Nanobody variants against a Bacteroidota polyketide cyclase

Target, a polyketide cyclase from Bacteroidota (possibly one domain of it): MASTITKTINIQASPERVWEFLNNLANWPQWAIHNVFSATPGENGYWNMEGPRGTQHVKMLSNQEFGILDQEFNDPVEGNWLVPCRVVAGSEGAHFMMTFTKPTAMPDEPFYKAVELIEQEMGKLKELLEKS

Starting nanobody, numbered sequentially along the chain: EVQVVESGGGLVQPGGSLRLSCAASGFSSGSKILYIGWYRQAPGNQHERVAIINYHGNTFYPDSVKGRFTISRDNAKNTGYLQMNSLKSEDTAVYYCATAILDEDLESRKYWGQGTQVTVSS

The two are predicted to dock like this:
């Protein structure tokens, strides 16, 4: 099984609006329904992102000019990892992309199930942003 | 000032039921309650999250309470509820409600209640 997978979705909204919405982690509980229950500012640019397995510390490493929305996770036990994300212009609207790399110790089935849940969340993001 | 207030705790026999309420107030009408969660802590134990309901109404429970506890929310009243059925002595704890609220300036904060005691004993 591949250890790295990218999921994409087209959103009928301007790339600028999609990027600005996603760049504020406070907005994430509105769409990331399986993984982010709350998001509040923490220390050193990290946010406290409460999810089903507890709280994760996440910093948005972003750049609007290049559509970058990388999330750096920081865990005192697991260390740091990155979830690269991009928003680019499509032929219409915006294309949002997330890339996930399976941790070496994680079995394949839980990883692919987690990616499927994130794909459902990306569908919620599309619904949310296309309504205005 | 935002306030979160729990109610509905008490003494109950094993096998009984209780319904806890969590009322949130003191925030602007444009604010959104993103999350309501119930936590508990018994003496000598770490706190445990026992129920959550997210912005879209999806619910999550640990195995220790799944099938016995049900969380719900009434967005018109800014109130969450925890229905606790088939209570066991192991459910004895102080129960705390937490809410995450997104204000009109897109700032998110988490608020905690003061706790309500639930005691399950013969």
């Amino acid at each position: 099984m591949a250890s790295t997978i990218t999921k994409t979705i087209n959103i009928q909204a301007s790339p600028e609006r999609v990027w600005e919405f996603l760049n504020n982690l406070a907005n994430w509980p509105q769409w990331a329904i399986h993984n982010v229950f709350s998001a509040t500012p923490g220390e050193n640019g990290y946010w406290n992102m409460e999810g089903p397995r507890g709280t994760q510390h996440v910093k948005m490493l972003s750049n609007q000019e290049f559509g970058i929305l990388d999330q750096e996770f920081n865990d005192p036990v697991e260390g740091n990892w990155l979830v690269p994300c991009r928003v680019v212009a499509g032929s219409e609207g915006a294309h949002f992309m997330m890339t996930f790399t399976k941790p070496t110790a994680m079995p394949d089935e839980p990883f692919y199930k987690a990616v499927e849940l994130i794909e459902q969340e990306m569908g919620k993001l599309k619904e949310l942003l296309e309504k205005s | 000032e935002v306030q979160v207030v729990e109610s509905g705790g008490g003494l109950v026999q094993p096998g009984g039921s209780l319904r806890l309420s969590c009322a949130a107030s003191g925030f602007s009408s444009g604010s959104k309650i993103l999350y309501i969660g119930w936590y508990r802590q018994a003496p000598g134990n770490q706190h445990e999250r026992v129920a959550i309901i997210n912005y879209h109404g999806n619910t999550f429970y640990p195995d220790s309470v799944k099938g016995r506890f049900t969380i719900s929310r009434d967005n018109a009243k800014n109130t969450g509820y925890l229905q606790m059925n088939s209570l066991k002595s192991e459910d004895t704890a102080v129960y705390y409600c937490a809410t995450a609220i997104l204000d009109e300036d897109l700032e998110s904060r988490k608020y905690w209640g003061q706790g309500t005691q639930v005691t399950v004993s013969s």

Every binding outcome here came from a prediction of the interface, and the structures too were computed, not measured.

Mutant 1. L34W put a bulky indole in CDR1, where the leucine had rested against P29 in a target helix. The mutant was predicted to bind far more weakly than the start, which remained the working design. It could not be placed on the target with confidence, so its contacts were unknown, but the space beside the proline was probably too small for tryptophan.

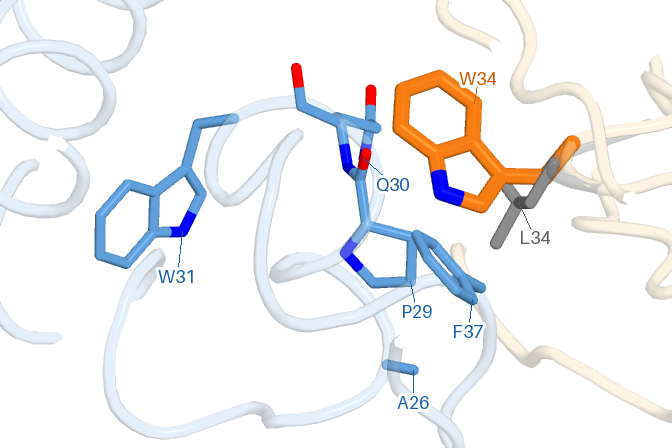
L34W overlaid on the earlier design's pose near target A26, P29, Q30, W31 and F37, with the old side chain in gray, the new one in orange and target residues in blue. Only one of the repeated predictions is pictured each time, with dashes for its possible hydrogen bonds; the text counts only contacts that most of the models share.

Mutant 2. In CDR3, K110N exchanged a lysine that formed a salt bridge with target E50 for a shorter, neutral amide. This was predicted to weaken binding greatly, and the lysine stayed. No reliable complex emerged. Asparagine has neither the charge nor the reach of lysine, which suggested that pairing with the glutamate mattered.

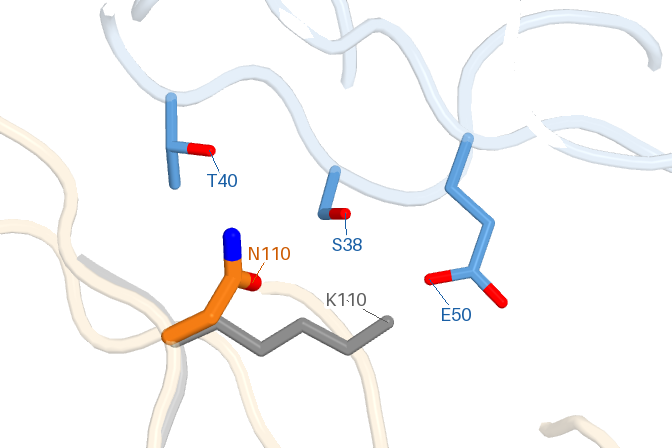
K110N overlaid on the earlier design's pose, beside target S38, T40 and E50.

Mutant 3. F60G removed the side chain of a CDR2 phenylalanine that lay against target F37. The result was a poorer predicted binder and was set aside. Its position on the target was uncertain. Glycine offers no side chain for packing and also loosens the backbone, and either effect could have been responsible.

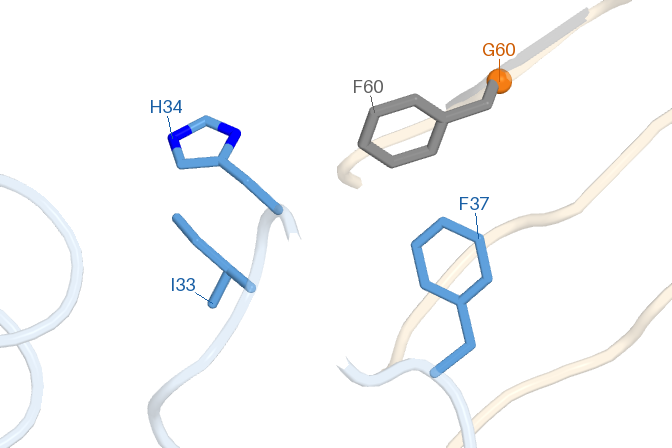
F60G superimposed on the earlier design's pose, with target I33, H34 and F37.

Mutant 4. Y35A trimmed a CDR1 tyrosine that touched target F37 and hydrogen-bonded to target E50. The mutant was predicted to bind far more tightly and became the working design. Alanine still reached F37, and although the hydrogen bond was gone, the nanobody's framework residue R49 now packed against E50. The tyrosine may have crowded this patch, costing more than its hydrogen bond was worth.

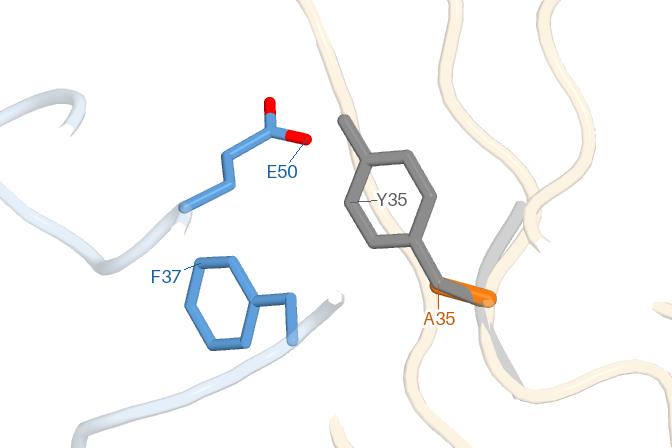
Y35A beside target F37 and E50.

Mutant 5. With A35 in place, F60A cut the CDR2 phenylalanine that contacted target F37 down to a methyl group. This was predicted to strengthen binding and was carried forward. A60 met target P52, while nanobody N54 and N58 settled against F37 and N58 gained a hydrogen bond to the backbone of target I33. In exchange, nanobody R49 left F37, and Y55 and H56 lost contacts with target Q30. The ring was evidently dispensable here, and alanine may have let CDR2 reseat without the floppiness of glycine, though glycine had been tried only with Y35 present.

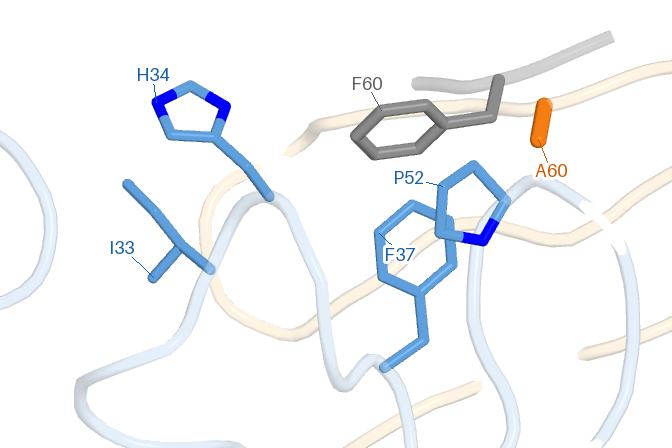
F60A with target I33, H34, F37 and P52.

Mutant 6. S108F introduced an aromatic ring in CDR3, where the serine hydrogen-bonded to the backbone of target A39 and lay against target T40. The mutant was a much poorer predicted binder and was dropped. The prediction settled on no dependable arrangement. A serine so close to a target strand probably left little room for a ring, and the phenylalanine side chain could not replace its hydrogen bond.

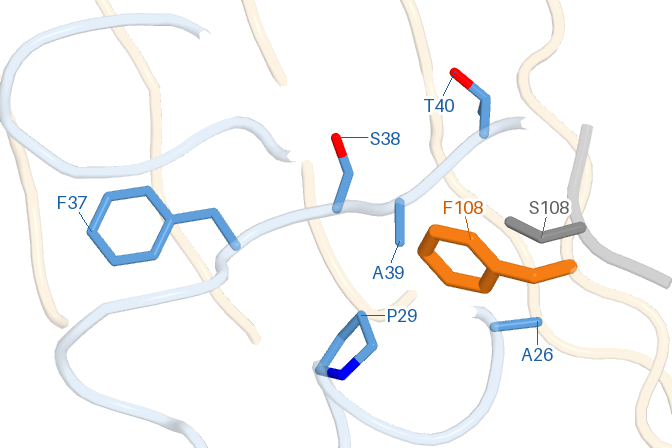
S108F among target A26, P29, F37, S38, A39 and T40.

Mutant 7. L102S/L106G changed a pair of CDR3 leucines. L102 packed against target A26, and L106 used its backbone to hydrogen-bond with target N24. Together the substitutions were predicted to weaken binding sharply, so both leucines stayed. S102 made no consistent contact, and G106 only grazed A26. Lost hydrophobic surface and a more flexible loop were both plausible causes, and the two substitutions could not be judged separately.

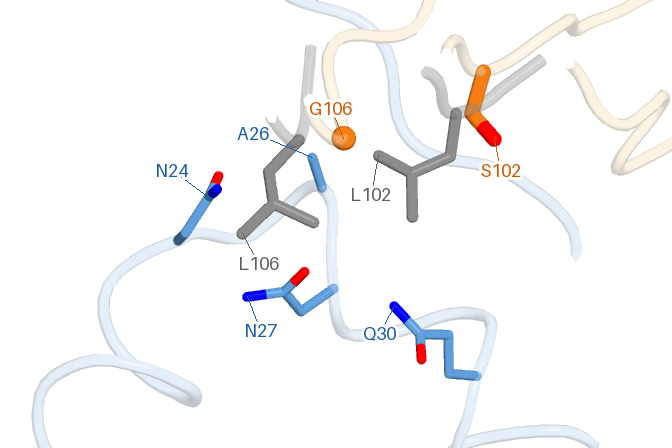
L102S/L106G near target N24, A26, N27 and Q30.

Mutant 8. N58D/S108R placed a negative charge in CDR2 and a positive one in CDR3. N58 had bonded to the backbone of target I33 and touched target F37, while S108 had bonded to the backbone of target A39 and touched target T40. The mutant was predicted to bind much more weakly and was discarded. No trustworthy pose was available to inspect. Aspartate cannot donate a hydrogen bond as asparagine does, and arginine was probably too long for the serine's site, so either might have been at fault.

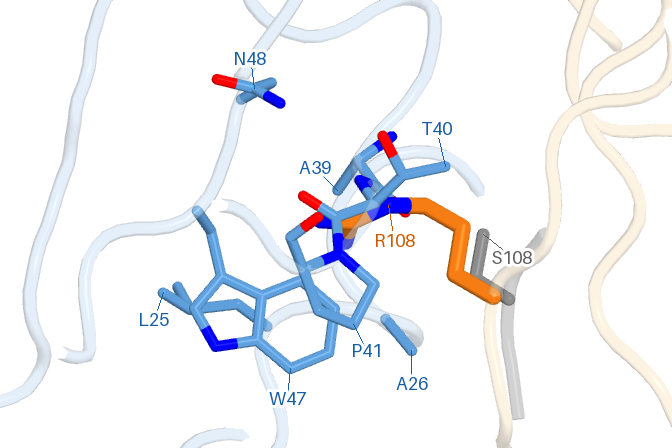
S108R overlaid on the earlier design's pose, with target residues including A26, A39, T40, P41 and W47.

Mutant 9. K110Y replaced the CDR3 lysine that paired with target E50 with a tyrosine. This gave a poorer predicted binder, and the working design was unchanged. The tyrosine hydrogen-bonded to target S38 and lay against target T40 and E50, and nanobody L102 picked up target Q30. These new contacts apparently did not make up for the salt bridge, which again pointed to the value of a positive charge here.

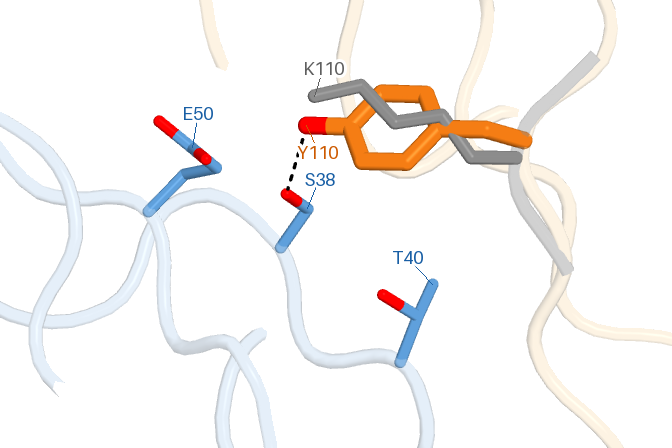
K110Y with target S38, T40 and E50.

Mutant 10. A100I/K110S enlarged a CDR3 alanine that only brushed target S38 and shortened the lysine that bridged to target E50. The pair was predicted to weaken binding and was not kept. I100 packed against S38, but S110 scarcely reached target T40. Nanobody H56 regained its hydrogen bond to the backbone of target Q30, while A35 lost touch with target F37. The missing charge was the likeliest cause, given the other substitutions at 110, although the isoleucine's own effect was unknown.

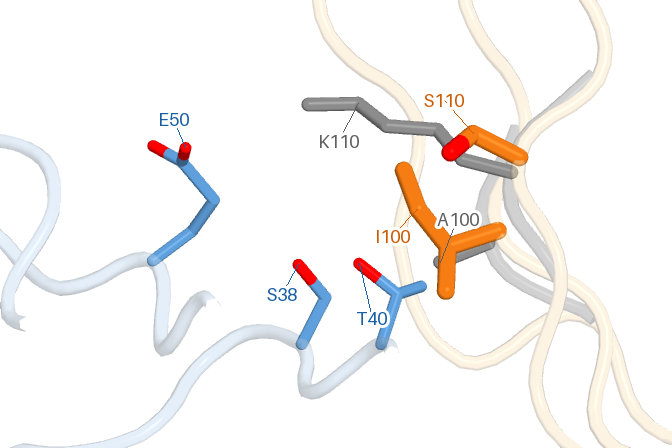
A100I/K110S beside target S38, T40 and E50.

Mutant 11. N54D/N58D turned two CDR2 amides into acids. Each asparagine had hydrogen-bonded to the backbone of target I33 and leaned on target F37. The mutant was predicted to bind far more weakly and was left behind. Both aspartates still touched F37, but neither bonded to I33. Nanobody A35 also lost F37, and R49 lost its bond to the backbone of target P52. As the shapes hardly changed, the likely problem was the loss of hydrogen-bond donors or the arrival of negative charge on a nonpolar patch.

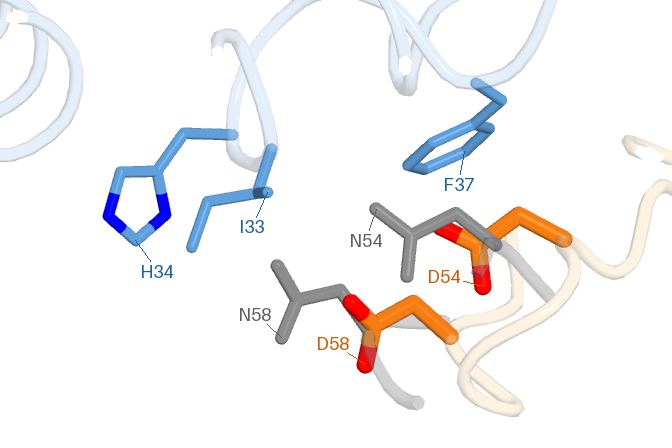
N54D/N58D with target I33, H34 and F37.

Mutant 12. K32L/S108L put leucines in place of the CDR1 lysine that hydrogen-bonded to target Q30 and the CDR3 serine that engaged the target's A39 backbone and T40. It was a far poorer predicted binder, and neither substitution was retained. The modelled complex was too uncertain to read contacts from. Leucine side chains cannot form hydrogen bonds, and the result matched the other enlargements of S108, so it said little about K32 alone.

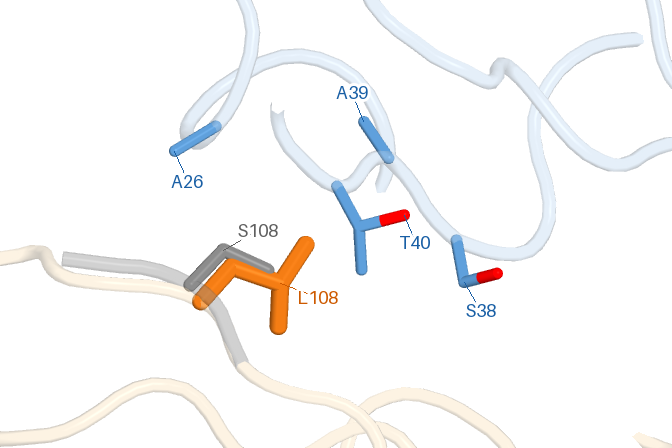
S108L near target A26, S38, A39 and T40.

Mutant 13. K32N/N54Y shortened the CDR1 lysine that reached target Q30 and put a ring in CDR2, where N54 bonded to the target's I33 backbone and touched its F37. This was predicted to weaken binding severely, and the working design stood. The nanobody found no well-defined position on the target. Tyrosine may have been too large for its site, or asparagine too short to reach Q30.

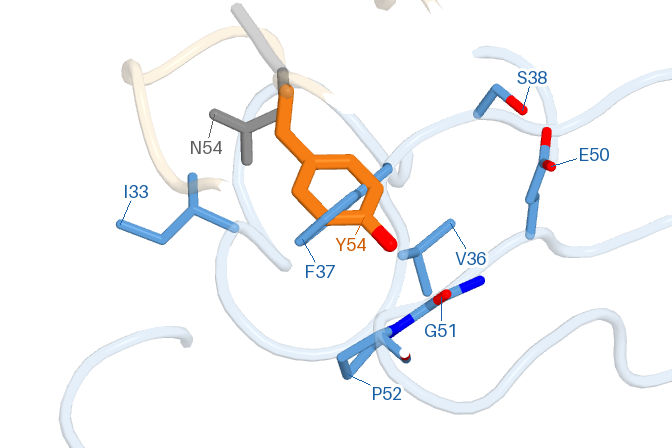
N54Y superimposed on the earlier design's pose, with target residues including I33, F37, S38, E50 and P52.

Mutant 14. N58L/A100T altered the CDR2 asparagine that contacted the target's I33 backbone and F37, along with the CDR3 alanine that skimmed target S38. The mutant was predicted to bind more tightly and became the working design. L58 packed against I33, and T100 both packed against S38 and hydrogen-bonded to it. Nanobody H56 recovered its bond to the backbone of target Q30, while A35 lost contact with F37. Leucine plausibly suited the nonpolar isoleucine, and threonine the polar serine, but neither substitution was tried alone.

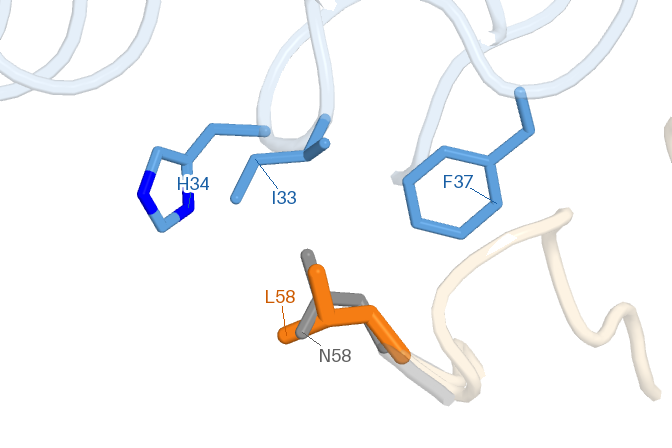
N58L beside target I33, H34 and F37.

Mutant 15. R109Q removed the charge from a CDR3 arginine that made only glancing contact with target T40. Predicted binding was about the same, and the arginine was retained. Glutamine touched T40 just as lightly, suggesting that this position, unlike its neighbours in the loop, contributed little to the interface.

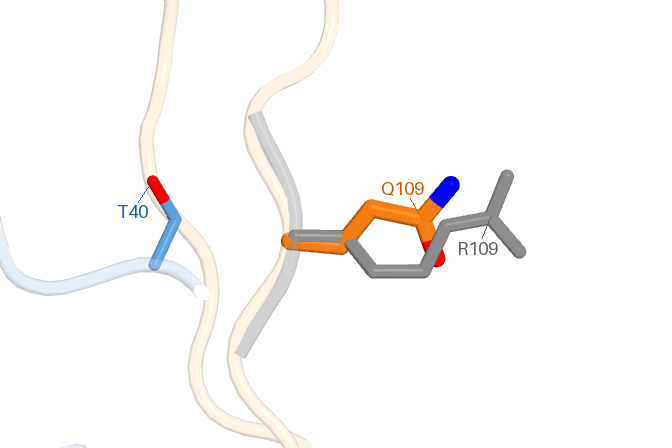
R109Q next to target T40.

Mutant 16. L58M exchanged the CDR2 leucine resting on target I33 for a more flexible, unbranched side chain. The mutant was predicted to bind about as tightly as the working design, which kept its leucine. Methionine lay against target F37 instead. The patch seemed to accept either nonpolar residue, with one contact standing in for the other.

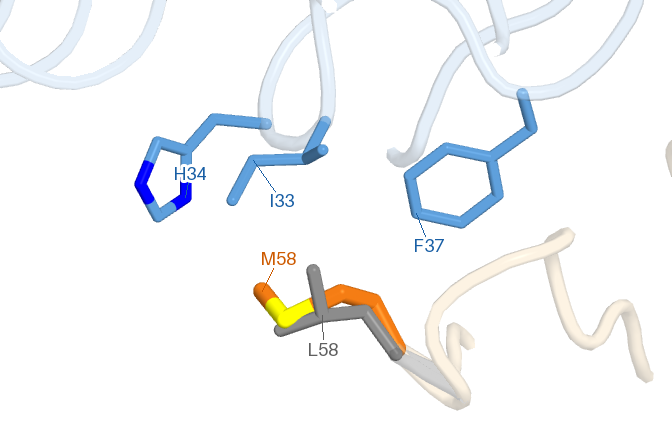
L58M with target I33, H34 and F37.

Mutant 17. L102V/L106N shortened the CDR3 leucine on target A26 and put a polar residue in place of the one whose backbone bonded to target N24. The combination was predicted to weaken binding and was not adopted. V102 hardly reached A26, N106 only brushed target N24, A26 and N27, and nanobody S108 lost its packing against A26. As with the earlier substitutions at this pair, the loop seemed to sit less snugly without its leucines, though which mattered more was unresolved.

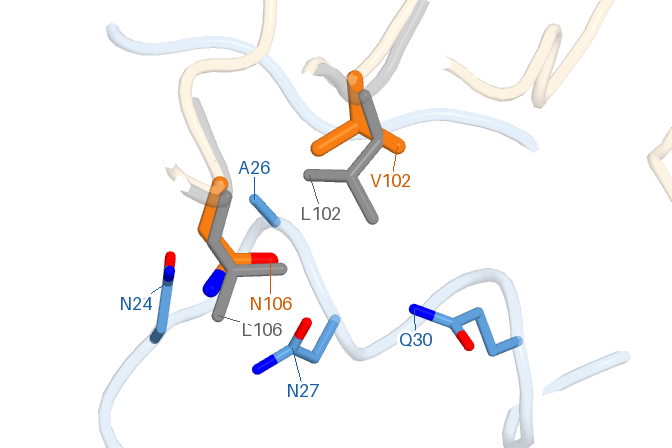
L102V/L106N near target N24, A26, N27 and Q30.

Mutant 18. S108N put a somewhat larger polar residue at the CDR3 serine, which in this working design touched target A26 and bonded to the backbone of target A39. The mutant was predicted to bind far more weakly, so the serine stayed. Asparagine bonded to the backbones of A26 and A39 and packed against both, as well as target T40, while nanobody L58 gained target H34 and F37. However, nanobody K32 and T100 lost their hydrogen bonds to target Q30 and S38, and L102 came away from A26. Accommodating the larger residue probably shifted the nanobody enough to disturb contacts elsewhere.

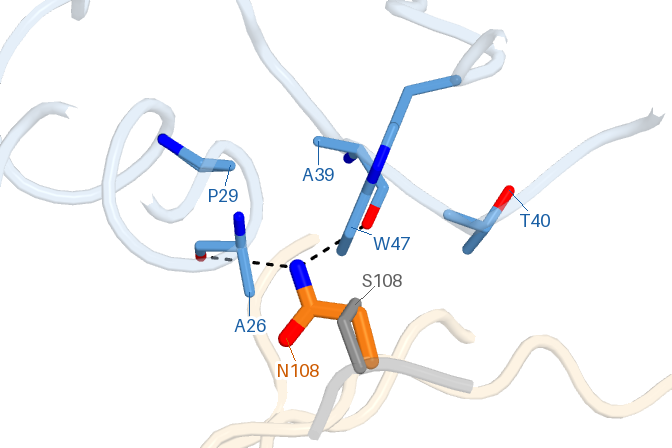
S108N among target A26, P29, A39, T40 and W47.

The best design overall was mutant 14, which carried Y35A/N58L/F60A/A100T and was predicted to bind far more tightly than the start, with a confidently modelled interface.

Its sequence: EVQVVESGGGLVQPGGSLRLSCAASGFSSGSKILAIGWYRQAPGNQHERVAIINYHGLTAYPDSVKGRFTISRDNAKNTGYLQMNSLKSEDTAVYYCATTILDEDLESRKYWGQGTQVTVSS

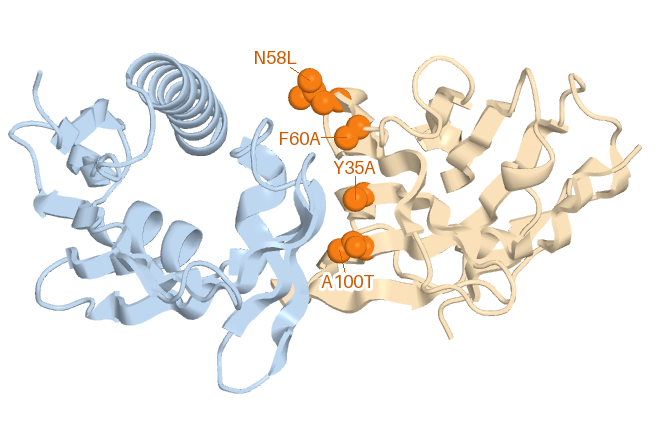
The whole final complex, with the target in pale blue, the nanobody in pale orange and the side chains that differ from the start as orange spheres.

Against this target, the predictions favored a binder that met target E50 with positive charge and hydrogen bonds, supplied by K110 in CDR3 and by R49 and Y39 in the framework. Around target I33 and F37, they favored uncharged CDR2 residues: I52 for packing, an asparagine at 54 to bond with the target backbone, and leucine or methionine at 58. Alanine was preferred to the original aromatic residues at binder positions 35 and 60.

Along the target's A26 to Q30 stretch, the favored binder kept leucines at 34 and 102 and a hydrogen bond from K32, with the backbone of L106 holding target N24 nearby. Against the target strand at S38 and A39, it used small hydroxyl-bearing residues, T100 and S108, and every mutant that enlarged S108 was a far poorer predicted binder. The predictions also argued against tryptophan at binder position 34, glycine at 60, paired acids at 54 and 58, giving up both CDR3 leucines, and removing the charge at 110. Extra contacts at one residue were a poor guide when they came at the cost of the salt bridge or of the fit elsewhere.